# Substitutions in a minibinder against a cyanobacterial HPt domain

A phenylalanine on one of the target's helices is the landmark of this site, with acidic side chains on one side of it and a largely nonpolar surface on the other. The target is an HPt domain-containing protein from Cyanophyceae, possibly just one domain of it, and the binder is a helical minibinder of 67 residues. All structures and binding effects here were computed, not measured.

Target sequence: MNQQPDSPVNLEQLNQISEGDIEFEIEVLQVYVEDVSQRIETIRDAVIRNDWSKIMGEAHHLKGSSANVGALQIQTLAGQLEKLDQGQDQERAIELINDMFGKIQAVELFIHEKLATLSVQKKI

Starting binder: GREETLAEFRRQLRDPSIRRKGVRLLFRVARRMGAPEETVKEIIDGLLFSSPDSEAVLLEIFNRVTQ

Backbone model:
């Protein structure tokens, strides 16, 4: 545990993708955030419609992509969502989606901090 | 030429230890060539969203970007 406390992404895993290329890293995270945000809303709609096949498929996708970028908190939440008893846990599904939404906002702030750092470094 | 370059990229994608470096290189080439943002997103999708045919997808993108 030699990364920043409270980091929304595991920096070692993220660096395995980016290998120090900050511009590539930011692009990867931006694509990830957009995908997660869209899928969260898709799941929310699916919960309202009681479409558990859709919920499970989206949760599986989120779990995999989160593992790839090192978003371990979102990966955990997606895994919990994927394991819910189908058709029985709408309230729990909504709770998990709301937690994911909070975590993805933290990733957005992390991206903005990296962009600010990159801009300062390029001016020096 | 082109066939040799494509074969070399394929070899990079097949080696897990350098695959990410190959994808990052493709990203930089796409940016330099002025590829549409949708193509840049496809490159990153191929990296992020694991699939059994990710190699084939990334090779197709490489071919499209370098035409």
């Amino acid at each position: 545990m030699n990364q920043q406390p409270d980091s929304p992404v595991n920096l070692e895993q993220l660096n395995q993708i980016s290998e120090g290329d900050i511009e590539f890293e930011i692009e990867v995270l931006q694509v990830y955030v957009e995908d997660v945000s869209q899928r969260i809303e898709t799941i929310r709609d699916a919960v309202i419609r009681n479409d558990w096949s859709k919920i499970m498929g989206e949760a599986h996708h989120l779990k995999g992509s989160s593992a790839n970028v090192g978003a371990l908190q979102i990966q955990t939440l997606a895994g919990q969502l994927e394991k819910l008893d189908q058709g029985q846990d709408q309230e729990r599904a909504i709770e998990l989606i709301n937690d994911m939404f909070g975590k993805i906002q933290a990733v957005e702030l992390f991206i903005h901090e990296k962009l600010a750092t990159l801009s300062v470094q390029k001016k020096i | 030429g082109r066939e040799e370059t494509l074969a070399e990229f394929r070899r990079q994608l097949r080696d897990p230890s350098i695959r990410r470096k190959g994808v990052r290189l493709l990203f930089r080439v796409a940016r330099r060539m002025g590829a549409p943002e949708e193509t840049v997103k496809e490159i990153i999708d191929g990296l992020l969203f694991s699939s059994p045919d990710s190699e084939a997808v990334l090779l197709e993108i490489f071919n499209r970007v370098t035409q």

Each mutant was built on and compared with the best design so far, called the template.

## 1. Arg20Asp and Leu48Tyr

Binder Arg20, on helix 2, lay against target Gln16 and Ile17. Binder Leu48, on helix 3, touched target Tyr32 and Val69, and its backbone hydrogen-bonded to target Asn68. The substitutions were predicted to make a far looser binder than the template, which was kept.

No reliable pose emerged. Aspartate may have been repelled by the acidic site, or tyrosine may have been too bulky.

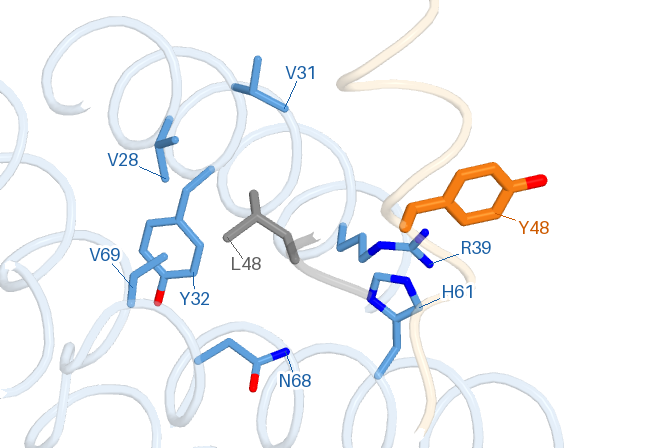
Leu48Tyr overlaid on the template's pose, with the old side chain gray, the new one orange and target residues including Tyr32, Asn68 and Val69 blue. Throughout, dashed lines are the polar contacts of just the one model drawn; the text counts only contacts that most of the models share.

## 2. Lys21Gly and Leu48Thr

Binder Lys21 only grazed target Glu19, while binder Leu48 rested on target Tyr32 and Val69. The predictions classed this mutant as affinity-lowering, and it was dropped.

Its placement on the target was uncertain. Glycine tends to destabilize helices and threonine offers less nonpolar surface than leucine, so either could have contributed.

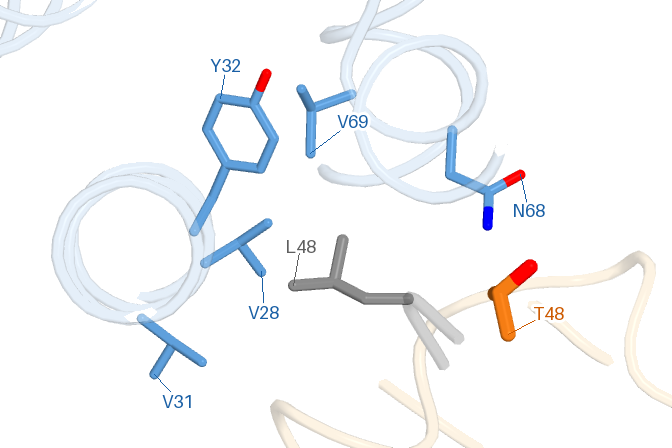
Leu48Thr overlaid on the template's pose, near target Val28, Val31, Tyr32 and Val69.

## 3. Arg20Lys and Arg24His

Binder Arg20 hydrogen-bonded to the backbone of target Gln16. Binder Arg24 touched the target's landmark Phe24 and formed salt bridges with its loop residues Glu19 and Asp21. Given both substitutions, the binder was expected to bind better, and it became the template.

Lys20 stayed on target Ile17 and hydrogen-bonded to target Asn68. His24 fitted against target Ser18, Asp21 and Phe24, with a hydrogen bond to Asp21, while binder Arg28 lost its salt bridge to that aspartate. A compact fit may have mattered more than charge pairing, though this mutant did not separate the two changes.

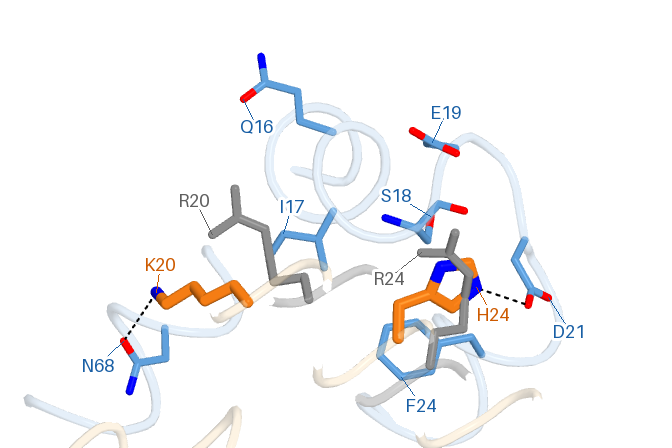
Arg24His and Arg20Lys with target Ile17, Ser18, Asp21, Phe24 and Asn68.

## 4. Arg19Tyr

Binder Arg19, on helix 2, had no lasting contact with the target. Arg19Tyr made the binder tighter than the template in the modelling, and was carried forward.

The tyrosine made no lasting contact either, although binder Leu48 gained one with target Val28. The contacts do not clearly explain the gain, which may have been indirect.

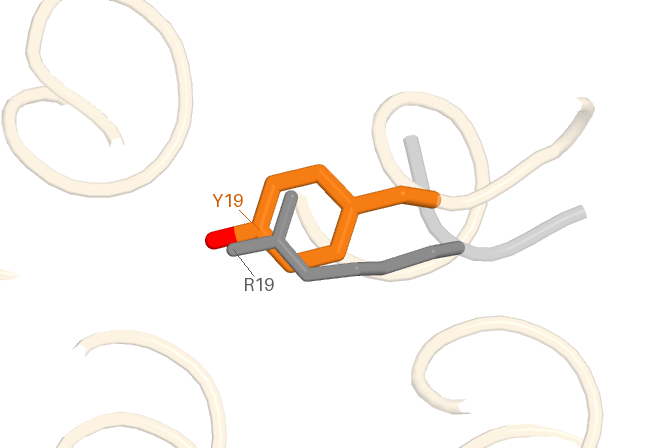
Arg19Tyr, with no target residue near enough to draw.

## 5. Lys20Met and Leu48Gln

Binder Lys20 touched target Ile17 and Asn68, and binder Leu48 sat among target Val28, Val31, Tyr32 and Val69. The mutant was computed to be strongly affinity-lowering and was set aside.

Met20 kept both neighbours but lacked lysine's hydrogen bond to target Asn68. Gln48 had no persistent contact, and the binder residues beside it also lost ground: Leu47 left target Phe24, and Phe49 left target Asp35 and His61. A polar amide probably suited the nonpolar patch poorly, though methionine may have shared the blame.

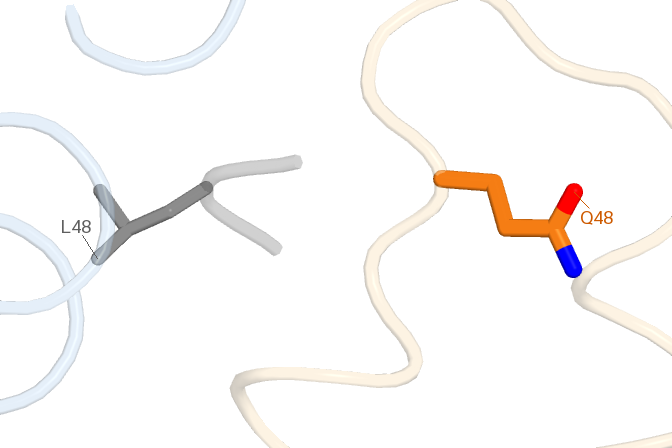
Leu48Gln with the template overlaid on the mutant's pose and no target residue within drawing range.

## 6. Phe27Arg and Phe49Glu

Binder Phe27, on helix 2, leaned on target Glu23, Phe24 and Glu27. Binder Phe49, in a loop, covered target Asp35, His61 and Ser65. With both replaced, the binder was predicted to bind far worse, so the template stood.

The complex could not be modelled with confidence. Losing two rings presumably removed much packing, and Glu49 would have brought a negative charge near target Asp35.

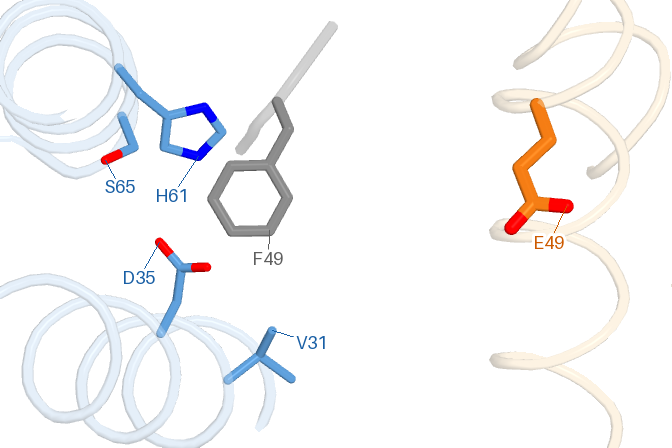
Phe49Glu overlaid on the template's pose, beside target Val31, Asp35, His61 and Ser65.

## 7. His24Val and Phe27Gln

Binder His24 and Phe27 both touched target Phe24, and the histidine also hydrogen-bonded to target Asp21. The substitutions gave a much looser predicted binder than the template and were not kept.

Val24 met target Ile17 and Phe24, but its side chain could offer no hydrogen bond. Gln27 touched target Phe24 and hydrogen-bonded to target Glu27. That bond apparently could not make up for removing both rings from around the target's phenylalanine.

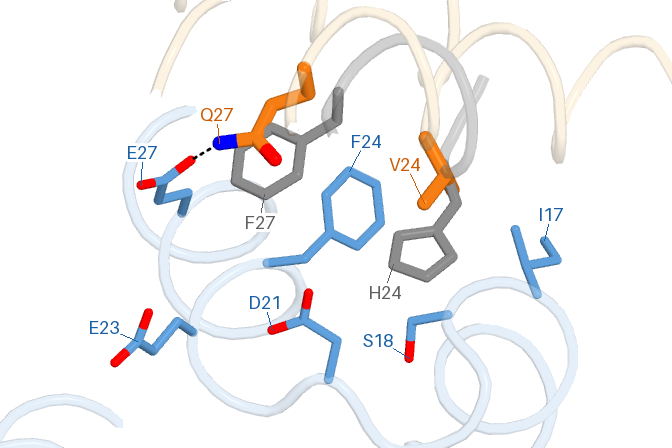
His24Val and Phe27Gln with target Ile17, Asp21, Phe24 and Glu27.

## 8. Arg28Tyr

Binder Arg28, on helix 2, only brushed target Asp21. Arg28Tyr was classed as affinity-preserving in the predictions, and the template stayed unchanged.

Tyr28 found no steady partner, and binder Ile44 lost its contact with target Phe24. Position 28 seemed peripheral enough to accept very different chemistry.

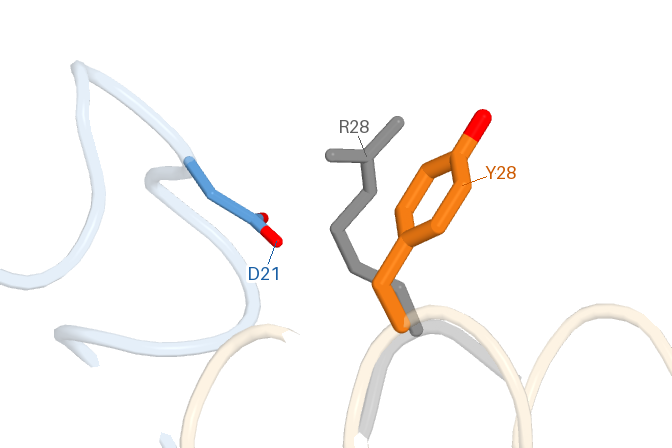
Arg28Tyr beside target Asp21.

## 9. His24Arg and Ala56Asp

Binder His24 sat against target Ser18, Asp21 and Phe24, whereas binder Ala56, on helix 4, had no regular target contact. Given these substitutions, the binder was expected to bind worse, and neither was retained.

Arg24 formed a salt bridge with target Glu19 and a hydrogen bond to the backbone of target Ile17, but left target Asp21. Binder Lys21 and Arg28 also gained salt bridges, and Asp56 stayed out of contact. The extra charge pairs may have been worth less than histidine's fit, though aspartate could also have unsettled helix 4.

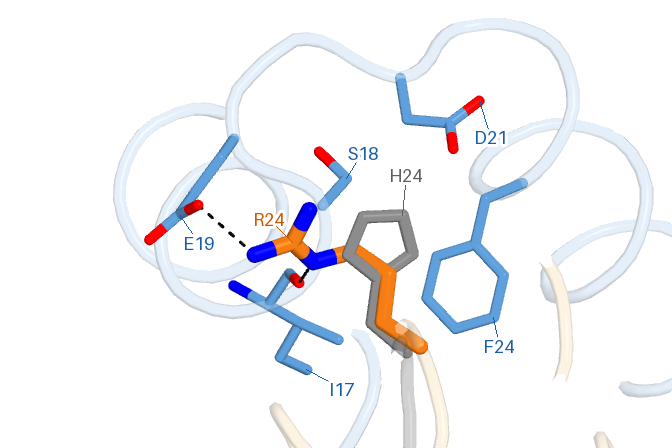
His24Arg with target Ile17, Ser18, Glu19, Asp21 and Phe24.

## 10. Arg28Lys and Ile44Tyr

Binder Arg28 scarcely reached target Asp21, while binder Ile44, on helix 3, nestled against target Phe24, Val28 and Val31. The pair was predicted to make the binder far looser than the template and was discarded.

There was no dependable pose to inspect. Since position 28 had tolerated a more drastic change, the likelier cause was tyrosine crowding the space that isoleucine had filled.

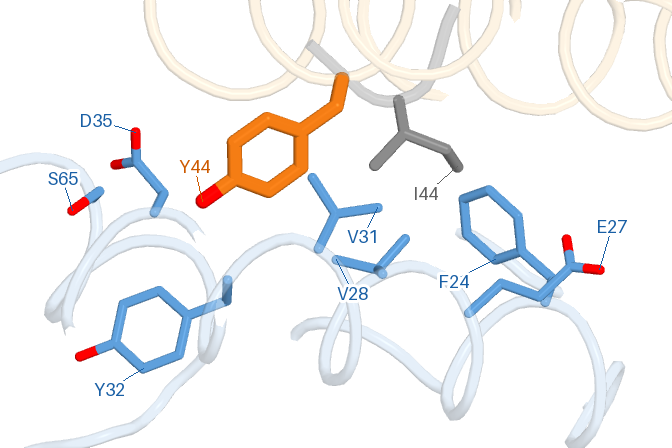
Ile44Tyr overlaid on the template's pose, among target residues including Phe24, Val28 and Val31.

## 11. Lys20Arg and Phe27Asn

Binder Lys20 spanned target Ile17 and Asn68, and binder Phe27 lay across target Glu23, Phe24 and Glu27. The modelling marked this mutant as affinity-lowering, leaving the template in place.

Arg20 stayed on target Ile17 and hydrogen-bonded to target Asn68, including its backbone. Asn27 touched target Phe24 and hydrogen-bonded to target Glu27, as glutamine had. An amide again looked like a poor replacement for the ring, although its effect was not isolated.

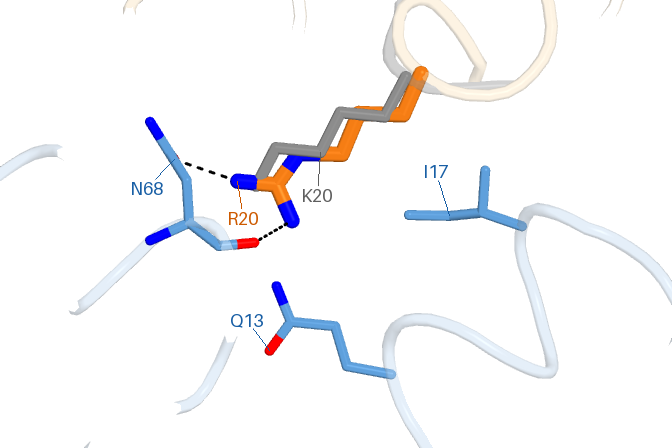
Lys20Arg with target Gln13, Ile17 and Asn68.

## 12. Lys20His and Val40Arg

Binder Lys20 touched target Ile17 and hydrogen-bonded to target Asn68, while binder Val40, on helix 3, had no consistent target contact. With these substitutions the binder was predicted to bind better, and it became the new template.

His20 kept only target Ile17. Arg40 lay along target Glu27 and formed a salt bridge with it, which binder Arg31 ceased to do. Binder His24 added a hydrogen bond to target Glu19. Arginine's reach plausibly gave helix 3 a new hold on the acidic surface, but either substitution could have contributed.

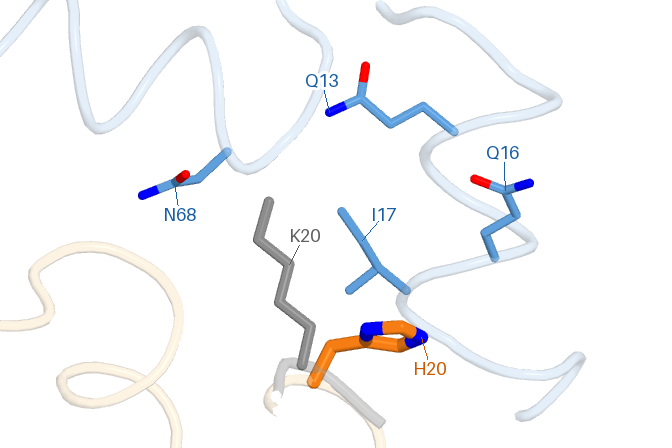
Lys20His with target Gln13, Gln16, Ile17 and Asn68.

## 13. His24Arg and Arg40Val

Binder His24 now hydrogen-bonded to both target Glu19 and Asp21, and binder Arg40 paired with target Glu27. Restoring the starting residues made the modelled binder looser than the template, which was retained.

Arg24 formed salt bridges with both loop acids. Val40 touched target Glu27 but had no charge to pair with it. The loss could have come from that missing bridge, from a poorer fit at position 24, or from both.

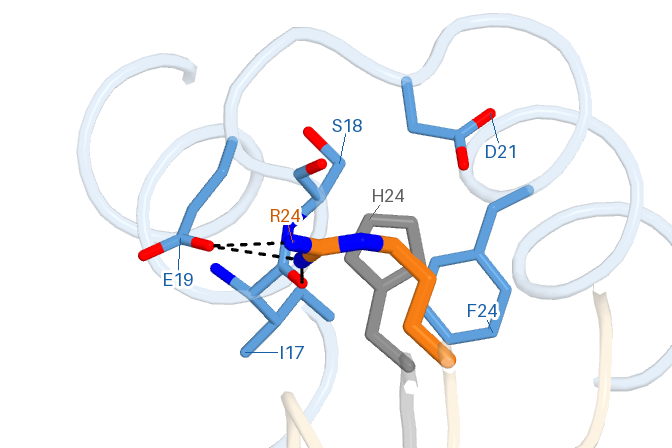
His24Arg beside target residues including Glu19, Asp21 and Phe24.

## 14. Val23Leu and Arg40Lys

Binder Val23, on helix 2, made glancing contact with target Phe24, and binder Arg40 held its salt bridge with target Glu27. The mutant was predicted to be sharply affinity-lowering and was not carried forward.

Leu23 had no stable contact, and Lys40 hardly reached target Glu27, which now lay close to the like-charged binder Glu37. Binder Leu48 also lost target Val28. Lysine may have lacked the reach and broad charged tip of arginine, or the larger leucine may have shifted the helices.

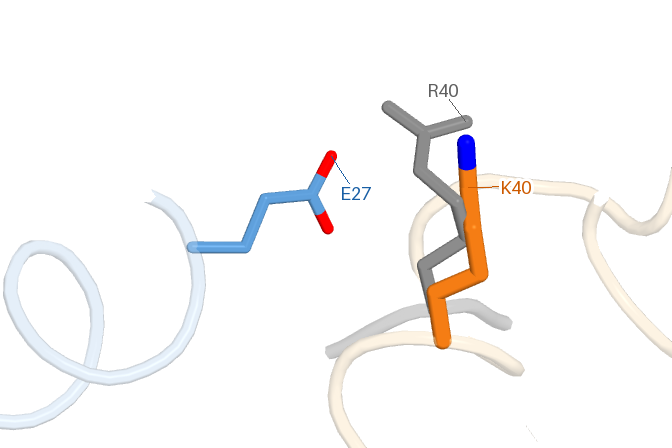
Arg40Lys beside target Glu27.

## 15. Phe27Tyr and Arg28Gln

Binder Phe27 rested on target Phe24 and Glu27, and binder Arg28 had a salt bridge with target Glu19. Given both substitutions, the binder was expected to bind about the same, and the template remained.

Tyr27 preserved the ring's contacts and added a hydrogen bond to target Glu27, while Gln28 merely skimmed target Asp21. This was consistent with a need for a ring at 27 and tolerance at 28, although a gain and a loss might have cancelled.

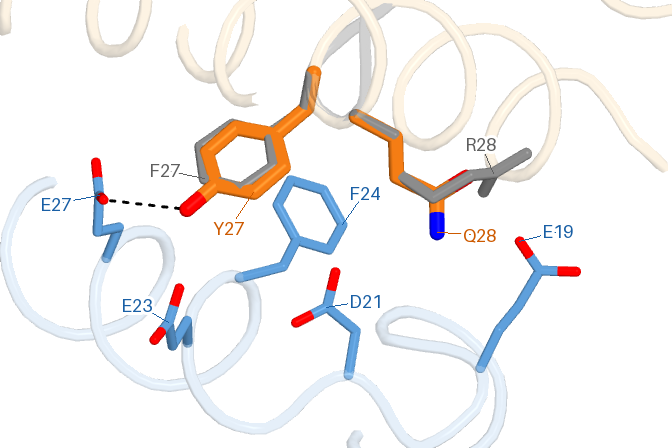
Phe27Tyr and Arg28Gln with target Glu19, Asp21, Glu23, Phe24 and Glu27.

## 16. His24Arg

Binder His24 touched target Phe24 and hydrogen-bonded to target Glu19 and Asp21. On its own, His24Arg was computed to make the binder looser than the template, so histidine stayed.

Arg24 paired with target Glu19 and bonded to the backbone of target Ile17, but gave up target Asp21. Binder Leu47 also lost its contact with target Ile17. This isolated the preference for histidine, whose compact ring probably fitted between the target's loop and phenylalanine better than a long, flexible chain.

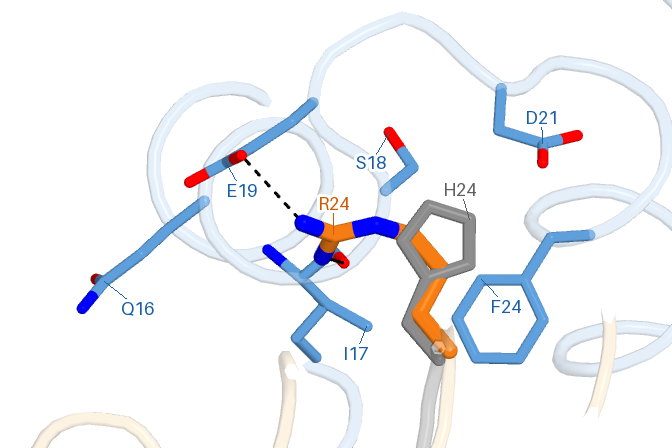
His24Arg with target Gln16, Ile17, Ser18, Glu19, Asp21 and Phe24.

## 17. His24Arg and Glu37Asp

Binder His24 engaged target Glu19, Asp21 and Phe24, while binder Glu37, on helix 3, had no sustained target contact. With this pair, the binder was predicted to bind worse, and the template was unchanged.

Arg24 again paired with target Glu19 and left target Asp21. Asp37 remained out of contact, and binder Arg40 no longer lay against target Glu27. The histidine's replacement was probably enough to explain the result.

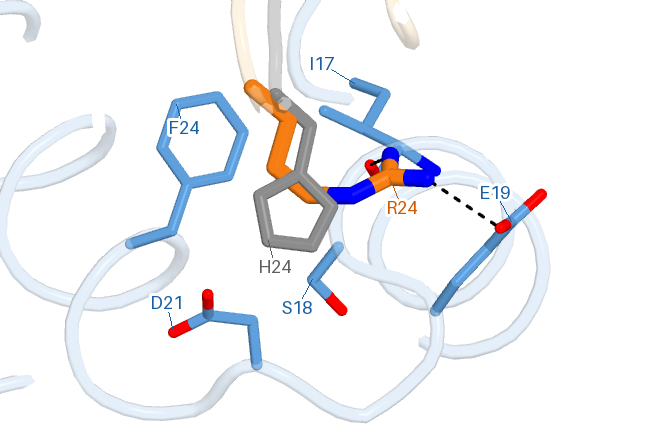
His24Arg near target Ile17, Ser18, Glu19, Asp21 and Phe24.

## The best design and what the target wants

The best design was mutant 12, which carried Arg19Tyr, Arg20His, Arg24His and Val40Arg relative to the start. It was predicted to bind far better than the starting binder, with a confidently modelled interface.

Final binder: GREETLAEFRRQLRDPSIYHKGVHLLFRVARRMGAPEETRKEIIDGLLFSSPDSEAVLLEIFNRVTQ

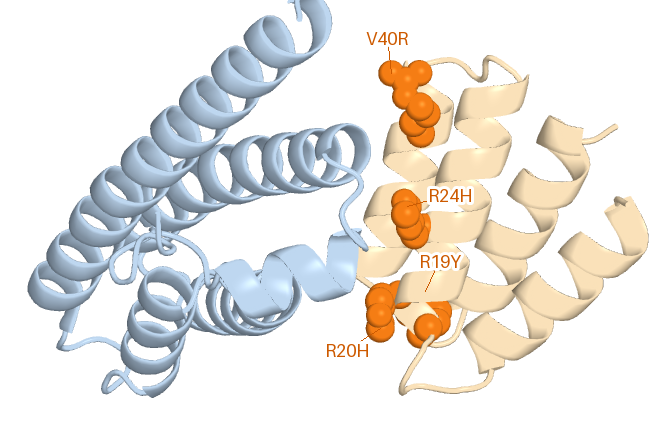
The final complex, with the target pale blue, the binder pale orange and the side chains that differ from the start as orange spheres.

The predictions favored a nonpolar core of binder Ile44, Leu47 and Leu48 over target Ile17, Phe24, Val28, Val31, Tyr32 and Val69, extended by binder Phe49 toward target His61. Beside the target's Phe24, they favored two binder rings: phenylalanine or tyrosine at 27, and histidine at 24, which also hydrogen-bonded to the target's acidic loop.

At the binder's edges, they favored arginine at 40, facing target Glu27, together with histidine at 20, against target Ile17, though neither was tested alone. Tyrosine at 19 improved predicted binding without steady target contact, and position 28 was tolerant.

The clearest thing to avoid in the binder was arginine at 24, despite its salt bridges. On the weaker evidence of paired substitutions, the predictions also disfavored tyrosine at 44, polar or bulky replacements at 48, loss of the ring at 27, acids at 20 or 49, and Val23Leu combined with Arg40Lys. Acidic as the site is, the predictions appeared to reward close fit more consistently than added positive charge.